Antibody Fv against an acyl carrier-related protein: substitutions at the interface

The residue that gives this site its character is an arginine, a lone positive charge on a helix, with greasy side chains on one side and acidic ones not far away. The target is the peptide maturation system acyl carrier-related protein from Ruminiclostridium, and the binder is an antibody Fv made of a heavy chain (H:) and a light chain (L:). All structures here are computed models, and every effect on binding is likewise a calculation, drawn from how a structure prediction model rated the interface; nothing was measured, and whether any design really binds is unknown.

Target: MEREEVVKKLINMFNDMFNKKIDNTMSDEHYFSNKLGISPRELVYYFLEVETQYGVRIPEKCIADGSFCTINKTADILLSLN

Starting design: VH: QVQLKQSGPGLVAPSQSLSITCTVSGFSLTRYLVSWVRQPPGKGLEWLGVIYAFGGTDYNSALKSRLTISKDNSKSQVFLKMNSLQSEDTARYYCASSYFLSFQLEYWGQGTSVTVSA VL: DVLMTQSPLSLPVSLGDQASISCRSSQSLLYKDGTNYLEWYLQKPGQSPKLLIYKASNRFSGVPNRFSGSGSGTDFTLKISRVEAEDLGVYYCFQSRHDPDTFGGGTKLEIK

This is the structural model for those sequences.
Amino acid sequence: MEREEVVKKLINMFNDMFNKKIDNTMSDEHYFSNKLGISPRELVYYFLEVETQYGVRIPEKCIADGSFCTINKTADILLSLN
Amino acid sequence: QVQLKQSGPGLVAPSQSLSITCTVSGFSLTRYLVSWVRQPPGKGLEWLGVIYAFGGTDYNSALKSRLTISKDNSKSQVFLKMNSLQSEDTARYYCASSYFLSFQLEYWGQGTSVTVSA
Amino acid sequence: DVLMTQSPLSLPVSLGDQASISCRSSQSLLYKDGTNYLEWYLQKPGQSPKLLIYKASNRFSGVPNRFSGSGSGTDFTLKISRVEAEDLGVYYCFQSRHDPDTFGGGTKLEIK
């Protein structure tokens, strides 16, 4: 998988799910920040959608250690699963 | 051997604050959410709020201005604070936990009986 | 907020009867992946609530198979095929689909 394409897909999914218009300049922003502004329940749904769209199971440790917190870090997780 | 053990006051004066601690064992607060639920005497269950594994919170719409839920992951403790107590806040208060990707409340504390009286 | 309406409020039974408890929600609890975020809890006298059914139809660990949940969207049912003395108490439905989470008003299962 190409990193640039993963980041683009994650942004498209975020915007579609939450009716937002974020772009690549916001890929290091925390999901709960004012710029991204989703709720904790919305983050759980985004996590599940990411698993579905990539056909993967994201390891529990990535959630527990806080790695699932930005678009860029989510991309890092996905690239590591290959 | 999942356990949620609660501590807190039994009797509280009107207009004072309630503080209850839920101490958890057998799971990590970085992987589980904790919700608070209360039950007035002879009445049904009322959901109060939740703290997620990531630290985000959500609250009962009617009580939001008076509630604060917080946690200390290293001490395995979740805290409920409720301000400006009135007689209507007399209830048994429960903490309950769920795996962070699930919302069903799988494990419950024993409850803390709180009476608000003049 | 999602309103959860249970019926009946009280359900008198004899031991060995079948029992059926209804729960209706003011909004759909169905997520796009086919999951219904609807739970059933039992609170026996003097005890904390206990999870019986999650995601509308799944029995939690240790729950006898005489309990079954069904339904989708806004209409859900809990059935007990043969009521035992240990089943007496108050049953609550609970939605975990929409913020904030909400309980139904409860259904008391009691002996005639």
């Amino acid at each position: 998988m190409e990193r640039e394409e993963v980041v683009k897909k994650l942004i498209n999914m975020f915007n579609d799910m939450f009716n937002k218009k974020i772009d690549n300049t916001m890929s290091d922003e925390h999901y709960f920040s004012n710029k991204l502004g989703i709720s904790p329940r919305e983050l759980v749904y985004y996590f599940l959608e990411v698993e579905t769209q990539y056909g993967v199971r994201i390891p529990e440790k990535c959630i527990a250690d806080g790695s699932f917190c930005t678009i860029n870090k989510t991309a890092d997780i996905l690239l590591s699963l290959n | 051997q999942v356990q949620l053990k609660q501590s807190g006051p039994g009797l509280v004066a009107p207009s004072q604050s309630l503080s209850i601690t839920c101490t958890v064992s057998g799971f990590s607060l970085t992987r589980y959410l904790v919700s608070w639920v209360r039950q007035p005497p002879g009445k049904g269950l009322e959901w109060l709020g939740v703290i997620y594994a990531f630290g985000g919170t959500d609250y009962n719409s009617a009580l939001k201005s008076r509630l604060t839920i917080s946690k200390d992951n290293s001490k395995s403790q979740v805290f409920l604070k409720m301000n400006s107590l009135q007689s209507e806040d007399t209830a048994r208060y429960y903490c309950a936990s769920s795996y962070f990707l699930s919302f069903q409340l799988e494990y419950w504390g024993q409850g803390t009986s709180v009476t608000v009286s003049a | 907020d999602v309103l959860m309406t249970q019926s009946p409020l009280s359900l008198p039974v004899s031991l060995g009867d079948q029992a059926s408890i209804s729960c209706r929600s003011s909004q759909s609890l169905l997520y796009k992946d086919g999951t219904n975020y609807l739970e059933w809890y039992l609170q026996k006298p003097g005890q904390s609530p206990k999870l019986l059914i999650y995601k509308a139809s799944n029995r939690f660990s240790g729950v006898p198979n005489r309990f079954s949940g069904s339904g989708s969207g806004t209409d859900f049912t809990l059935k007990i095929s043969r009521v035992e003395a240990e089943d007496l108490g108050v049953y609550y439905c609970f939605q975990s689909r929409h913020d904030p989470d909400t309980f139904g008003g409860g259904t008391k299962l009691e002996i005639k």

Numbering runs sequentially along each chain; residues without a prefix belong to the target. The arginine is R41. In the starting model, L:D99 and L:D101 in CDR-L3 both formed salt bridges with it, and the backbone of L:S96 hydrogen-bonded to it. L:K32 in CDR-L1 paired with E49, while L:Y31 and L:Y37 lay against Y45. The heavy chain covered the greasy part: H:F54 in CDR-H2 reached F32, L43 and I63, and H:F100, H:L101 and H:F103 in CDR-H3 met I63, F47 and V44. H:Y99 hydrogen-bonded to E60. Each step below was compared with the template, meaning the best design up to that point.

Step 1 combined H:Y52L/H:F54L in CDR-H2 with L:Y37L in CDR-L1, and was predicted to destabilize the complex. H:F54 had touched F32, L43 and I63, but leucine kept only I63. H:L52 still met P40 and added F32, and L:L37 stayed on Y45. A likely reason is the smaller nonpolar surface of leucine at H:54, though the three changes were not separated. The template stayed as it was.

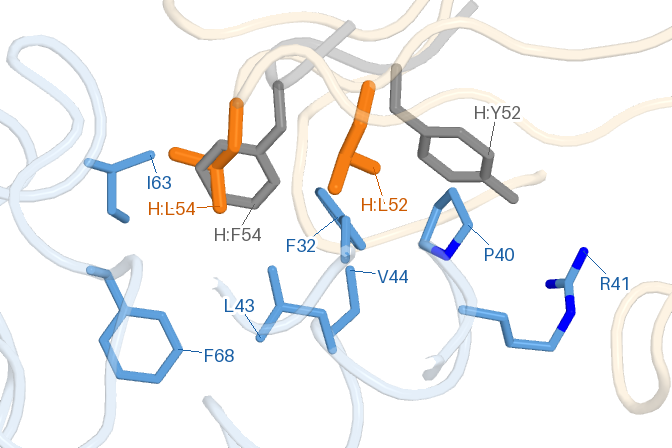
Close-up of H:Y52L and H:F54L, with the old side chains in gray, the new ones in orange and target residues including F32, P40, L43 and I63 in blue. Dashes in these pictures mark polar contacts in a single prediction; the text follows the consensus of the predictions, so the two can differ.

Step 2 made the single substitution L:S96Y in CDR-L3, which scored below the template. The backbone bond from this position to R41 survived, and a second one to Y45 appeared. The contacts therefore do not explain the loss, and serine was kept.

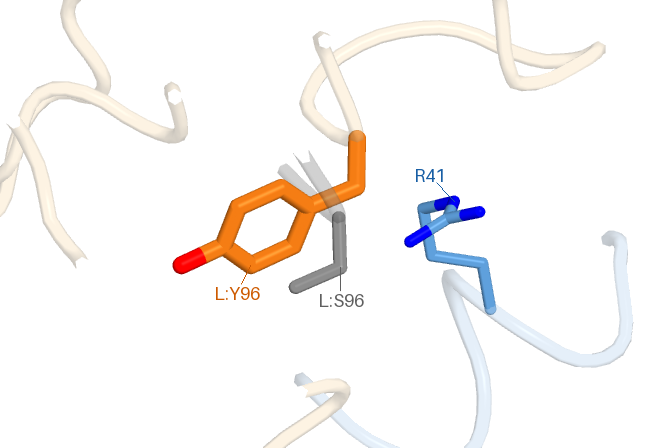
Close-up of L:S96Y beside the target's R41.

Step 3 tested L:R97K, also in CDR-L3, and the calculation put it level with the template. Arginine had rested on Y45 and made a backbone hydrogen bond to it; with lysine, the packing was gone and the backbone bond went to R41 instead. Both side chains are long and positively charged, which may be why the swap was tolerated. The template kept arginine.

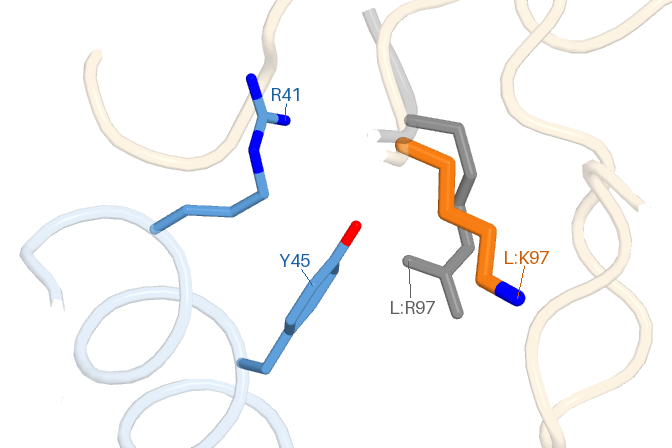
Close-up of L:R97K with the target's R41 and Y45.

Step 4 joined H:F54L/H:G56V in CDR-H2 with L:D99Y in CDR-L3, and the predicted effect was negative. H:L54 lost F32 and L43, though it touched I63, A64 and G66. H:V56 settled against F32 and P40, which glycine had only grazed. L:Y99 had no steady contact, so the salt bridge to R41 was lost. Tyrosine carries no negative charge to offer that arginine, a plausible part of the cost, but the step does not divide the blame. The template was unchanged.

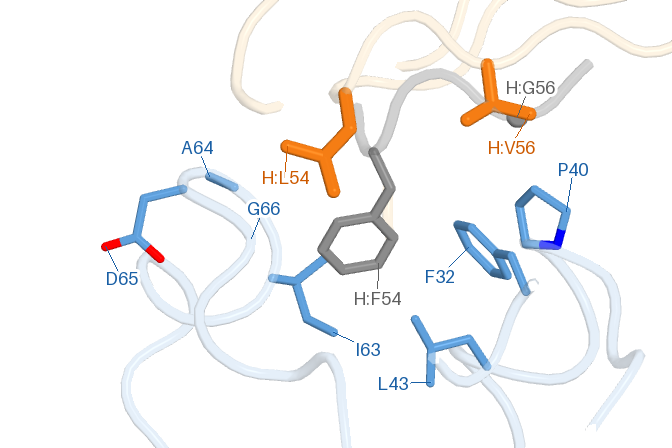
Close-up of H:F54L and H:G56V near the target's F32, P40, L43, I63 and A64.

Step 5 paired H:R31S in CDR-H1 with H:F100I in CDR-H3, and was predicted to improve binding. H:R31 had only brushed E60 and A64, and the serine made no steady contact. H:I100 kept the contact with I63 and added A64. Isoleucine is nonpolar, as these neighbors largely are, which may have helped, but the two changes were not tried apart. Both were carried into the template.

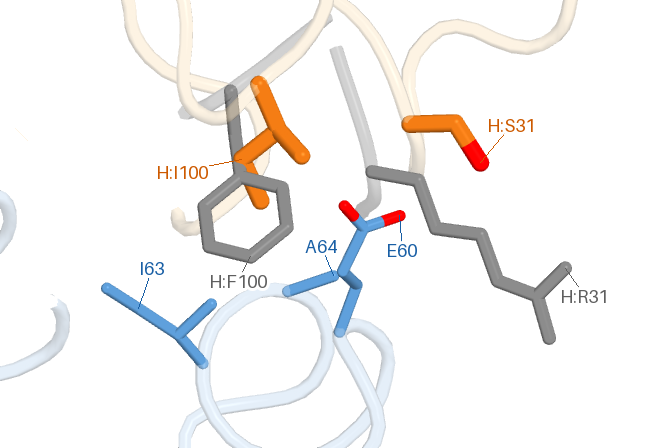
Close-up of H:R31S and H:F100I near the target's E60, I63 and A64.

Step 6 changed one residue of CDR-H2, H:G56A, and was favored by the calculation. Glycine had come only loosely near P40; alanine lay against both P40 and F32. As a lone substitution it can take the credit, and the probable reason is the small nonpolar methyl group it added beside two nonpolar residues. Alanine joined the template.

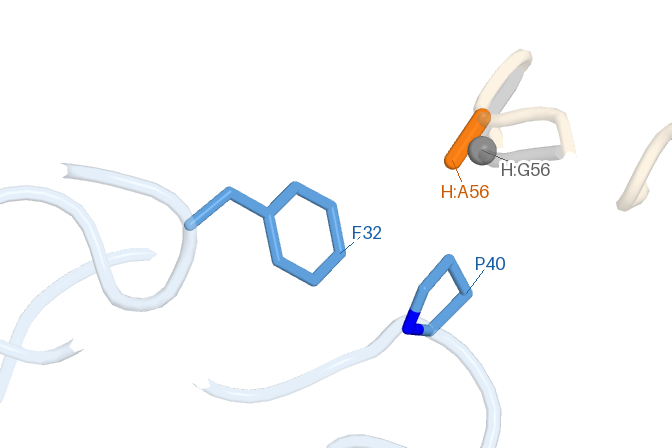
Close-up of H:G56A with the target's F32 and P40.

Step 7 brought together H:S31R in CDR-H1, H:T57E in CDR-H2 and H:F103L in CDR-H3, and was predicted to destabilize the complex by a large margin. H:R31 now lay against E60, yet H:Y99 lost both its hydrogen bond and its packing there. H:E57 made no steady contact. H:L103 kept V44 and Y45 but let go of R41, perhaps because leucine is smaller than phenylalanine. Which substitution cost most cannot be told, and none was kept.

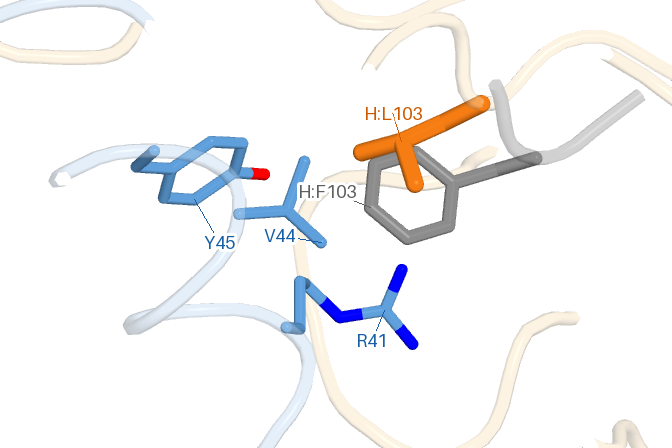
Close-up of H:F103L with the target's R41, V44 and Y45.

Step 8 returned to CDR-L3 with L:R97W, which was disfavored by the calculation. Tryptophan rested on Y45 just as arginine had, and the only listed loss was at a distance, where H:A56 no longer met F32. The local contacts give no clear cause. Arginine stayed in the template.

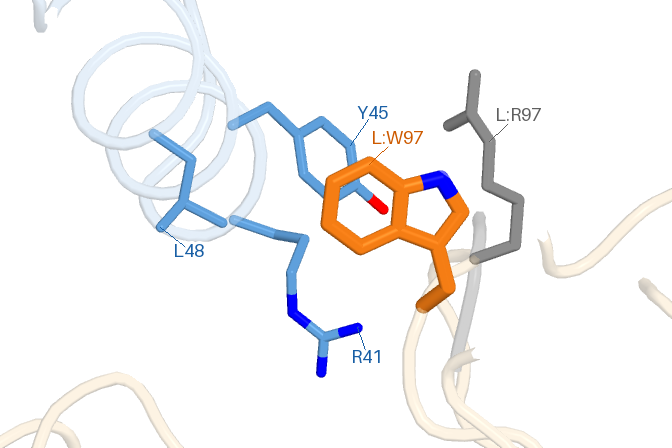
Close-up of L:R97W near the target's R41, Y45 and L48.

Step 9 put H:Y99R/H:F103H into CDR-H3, and the pair scored below the template. H:Y99 had bonded to E60 and lain against it; arginine, despite its opposite charge, found no steady contact. H:F103 had covered R41, V44 and Y45, whereas histidine only skimmed R41. Histidine is smaller and more polar, so it probably suited the nonpolar neighbors less well, though the loss at H:99 may have counted too. The template did not change.

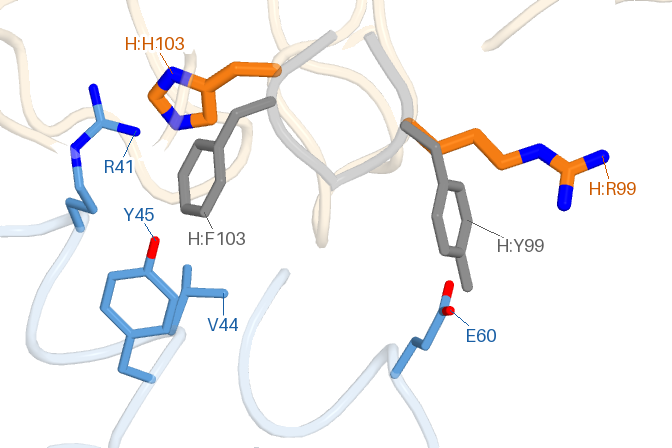
Close-up of H:Y99R and H:F103H near the target's R41, V44, Y45 and E60.

Step 10 made the substitution H:L33S in CDR-H1, and its predicted effect was neutral. Neither leucine nor serine touched the target. Around them contacts were traded: H:S31 gained a hydrogen bond to E60 and H:Y52 reached V44, while H:F54 lost F32 and L:K32 lost its salt bridge with E49. The exchange gives no simple reason for the level result. The template kept leucine.

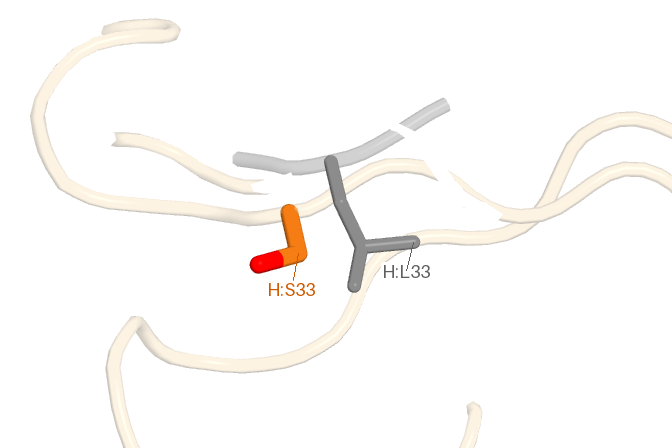
Close-up of H:L33S, where no target residue is close enough to be drawn.

Step 11 replaced a light-chain acid in CDR-L3, L:D99H, and was predicted to impair binding. In the template L:D99 held R41 by a salt bridge and hydrogen-bonded to S39; histidine held neither. The simplest inference is that R41 lost a negatively charged partner. This was a lone substitution, so the result belongs to this position. Aspartate stayed.

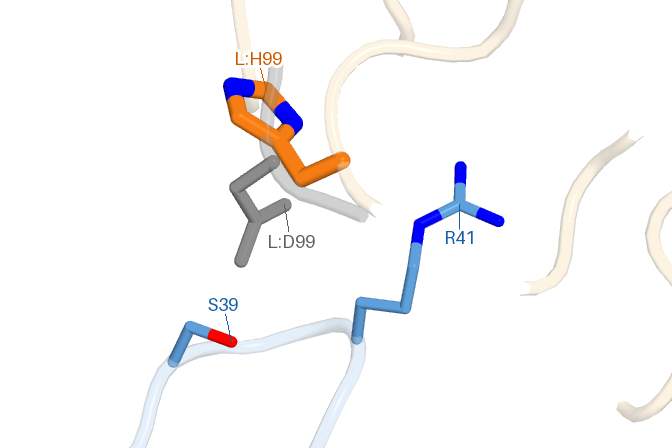
Close-up of L:D99H with the target's S39 and R41.

Step 12 combined H:Y99G/H:I100V in CDR-H3 with L:Y31K in CDR-L1, and the calculation saw no real difference from the template. H:G99 gave up the contacts with E60, while H:V100 touched E60, I63 and A64. L:K31 stayed on Y45, lost M17 and formed a salt bridge with E49, replacing the one L:K32 had made. Lysine's positive charge suits that acid, so gains may have offset losses. Nothing was carried forward.

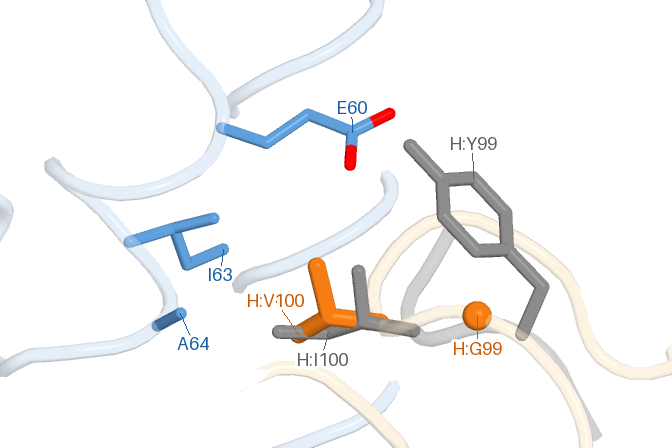
Close-up of H:Y99G and H:I100V near the target's E60, I63 and A64.

Step 13 changed the middle of CDR-H3 with H:L101P, and was predicted to impair binding severely. Leucine had touched F47, L48 and E60; proline kept only L48, and the neighboring H:I100 lost I63. Proline is rigid and has a shorter reach than leucine, which probably explains much of this. Leucine stayed in the template.

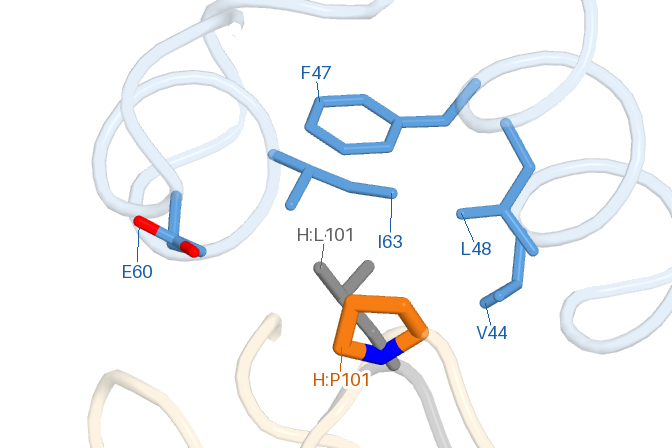
Close-up of H:L101P near the target's V44, F47, L48, E60 and I63.

Step 14 joined H:Y52R in CDR-H2 with L:Y31N in CDR-L1 and L:D99N in CDR-L3, and scored far below the template. The model could not place any of the three new side chains with confidence, so their contacts cannot be read. What they replaced is clear: H:Y52 on P40, L:Y31 on M17 and Y45, and L:D99 on R41 and S39. Asparagine has no charge to pair with R41, which may have contributed. The template stood.

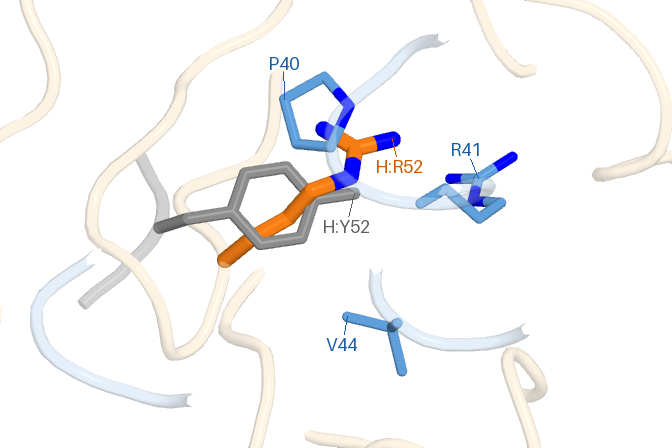
Close-up of H:Y52R near the target's P40, R41 and V44.

Step 15 tested H:I100M in CDR-H3, and the prediction was essentially unchanged. Methionine kept I63 and A64 and also touched E60. Both side chains are nonpolar and of similar size, which fits the even result. Isoleucine remained.

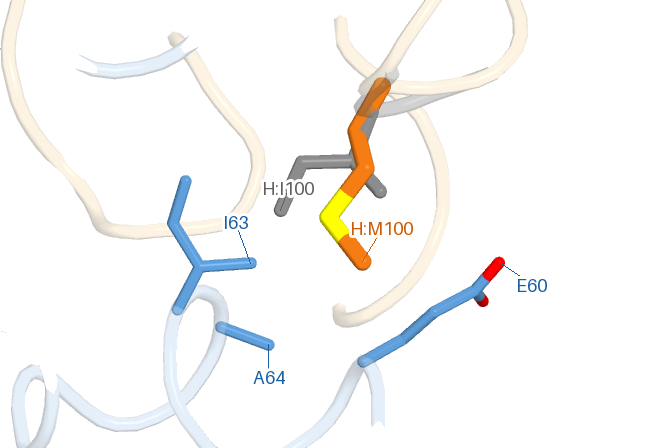
Close-up of H:I100M with the target's E60, I63 and A64.

Step 16 combined H:F54M in CDR-H2 with L:S96T/L:D101R in CDR-L3, and was strongly disfavored by the calculation. H:F54 had reached F32, P40, L43, V44, I63 and A64, but methionine kept only F32 and I63. The backbone of L:T96 still bonded to R41 but no longer to Y45. L:R101 replaced a salt bridge to R41 with a second positive charge beside it, where repulsion would be expected. The shares of the loss cannot be separated, and the template was kept.

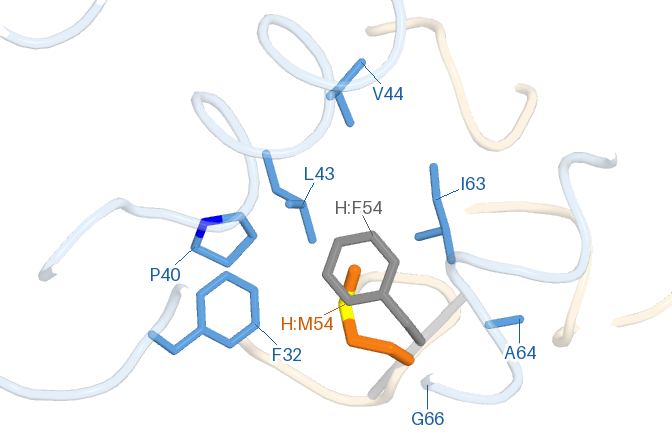
Close-up of H:F54M near the target's F32, P40, L43, V44, I63 and A64.

Step 17 paired H:Y99D in CDR-H3 with L:K32R in CDR-L1, and landed level with the template. H:D99 gave up the hydrogen bond to E60 and left two negative charges near each other. L:R32 kept the salt bridge with E49, gained another with D16 and touched M17. A gain at one site may have balanced a cost at the other. Neither change was adopted.

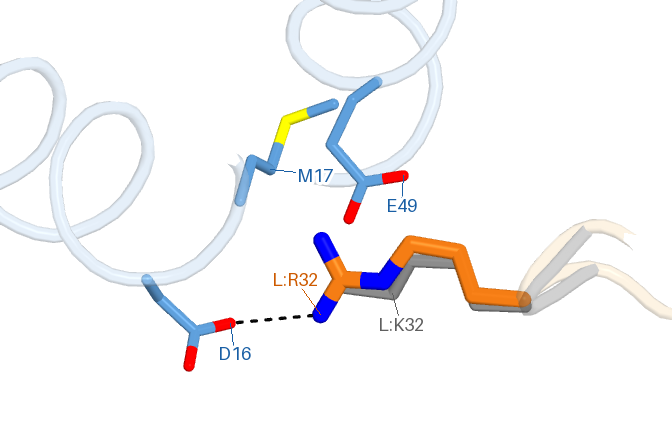
Close-up of L:K32R with the target's D16, M17 and E49.

Step 18 used the same pair with one addition, H:L33S/H:Y99D/L:K32R, and was predicted to stabilize the complex relative to the template. H:D99 again sat near E60, and L:R32 bridged D16 and touched M17, this time without E49. H:I100 now met E60, and H:L101 added V44 and I63. H:L33S had been neutral alone, as had the other two together, so the benefit appeared only with all three. H:S33 touched nothing on the target, and the contacts do not show how it helped. All three entered the template.

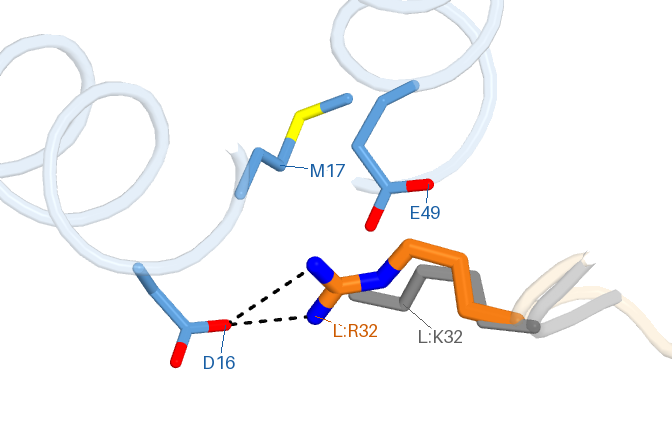
Close-up of L:K32R, in the design that also carries H:L33S and H:Y99D, with the target's D16, M17 and E49.

That design was the overall best, predicted to be far better than the start. It carried H:R31S, H:L33S, H:G56A, H:Y99D, H:F100I and L:K32R.

Final design: VH: QVQLKQSGPGLVAPSQSLSITCTVSGFSLTSYSVSWVRQPPGKGLEWLGVIYAFGATDYNSALKSRLTISKDNSKSQVFLKMNSLQSEDTARYYCASSDILSFQLEYWGQGTSVTVSA VL: DVLMTQSPLSLPVSLGDQASISCRSSQSLLYRDGTNYLEWYLQKPGQSPKLLIYKASNRFSGVPNRFSGSGSGTDFTLKISRVEAEDLGVYYCFQSRHDPDTFGGGTKLEIK

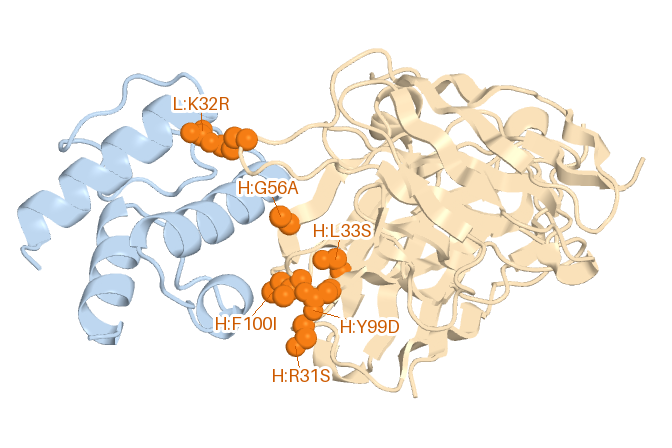
The whole final complex, with the target in pale blue, the binder in pale orange and the side chains that differ from the start as orange spheres.

Taken together, the predictions favor a binder that covers the nonpolar surface with the heavy chain and answers the charges with the light chain. At H:54 they favor phenylalanine over F32, L43 and I63; leucine and methionine appeared only in weaker designs, always alongside other changes. At H:56 a small alanine is favored over glycine, while valine was tried only in a mixed step that scored lower. H:101 wants leucine, and proline there is to be avoided. H:100 accepts isoleucine or methionine about equally, and valine was tolerated in company. H:103 seems to want phenylalanine, since leucine and histidine both came in losing combinations.

For R41, the clearest call is aspartate at L:99: histidine alone was worse, and tyrosine and asparagine sat in losing combinations. An acid at L:101 fits the same logic, though its reversal to arginine was never tested alone. At L:96 serine is favored over tyrosine, for reasons the contacts leave open; L:97 tolerates lysine but not tryptophan. A positive side chain at L:32 suits D16 and E49, with arginine favored only as part of the last combination. Near E60 the calculation is less certain: H:99 went from tyrosine to aspartate without a clear penalty, so a contact with that acid does not look essential, and a like charge nearby is something tolerated here rather than a feature to copy.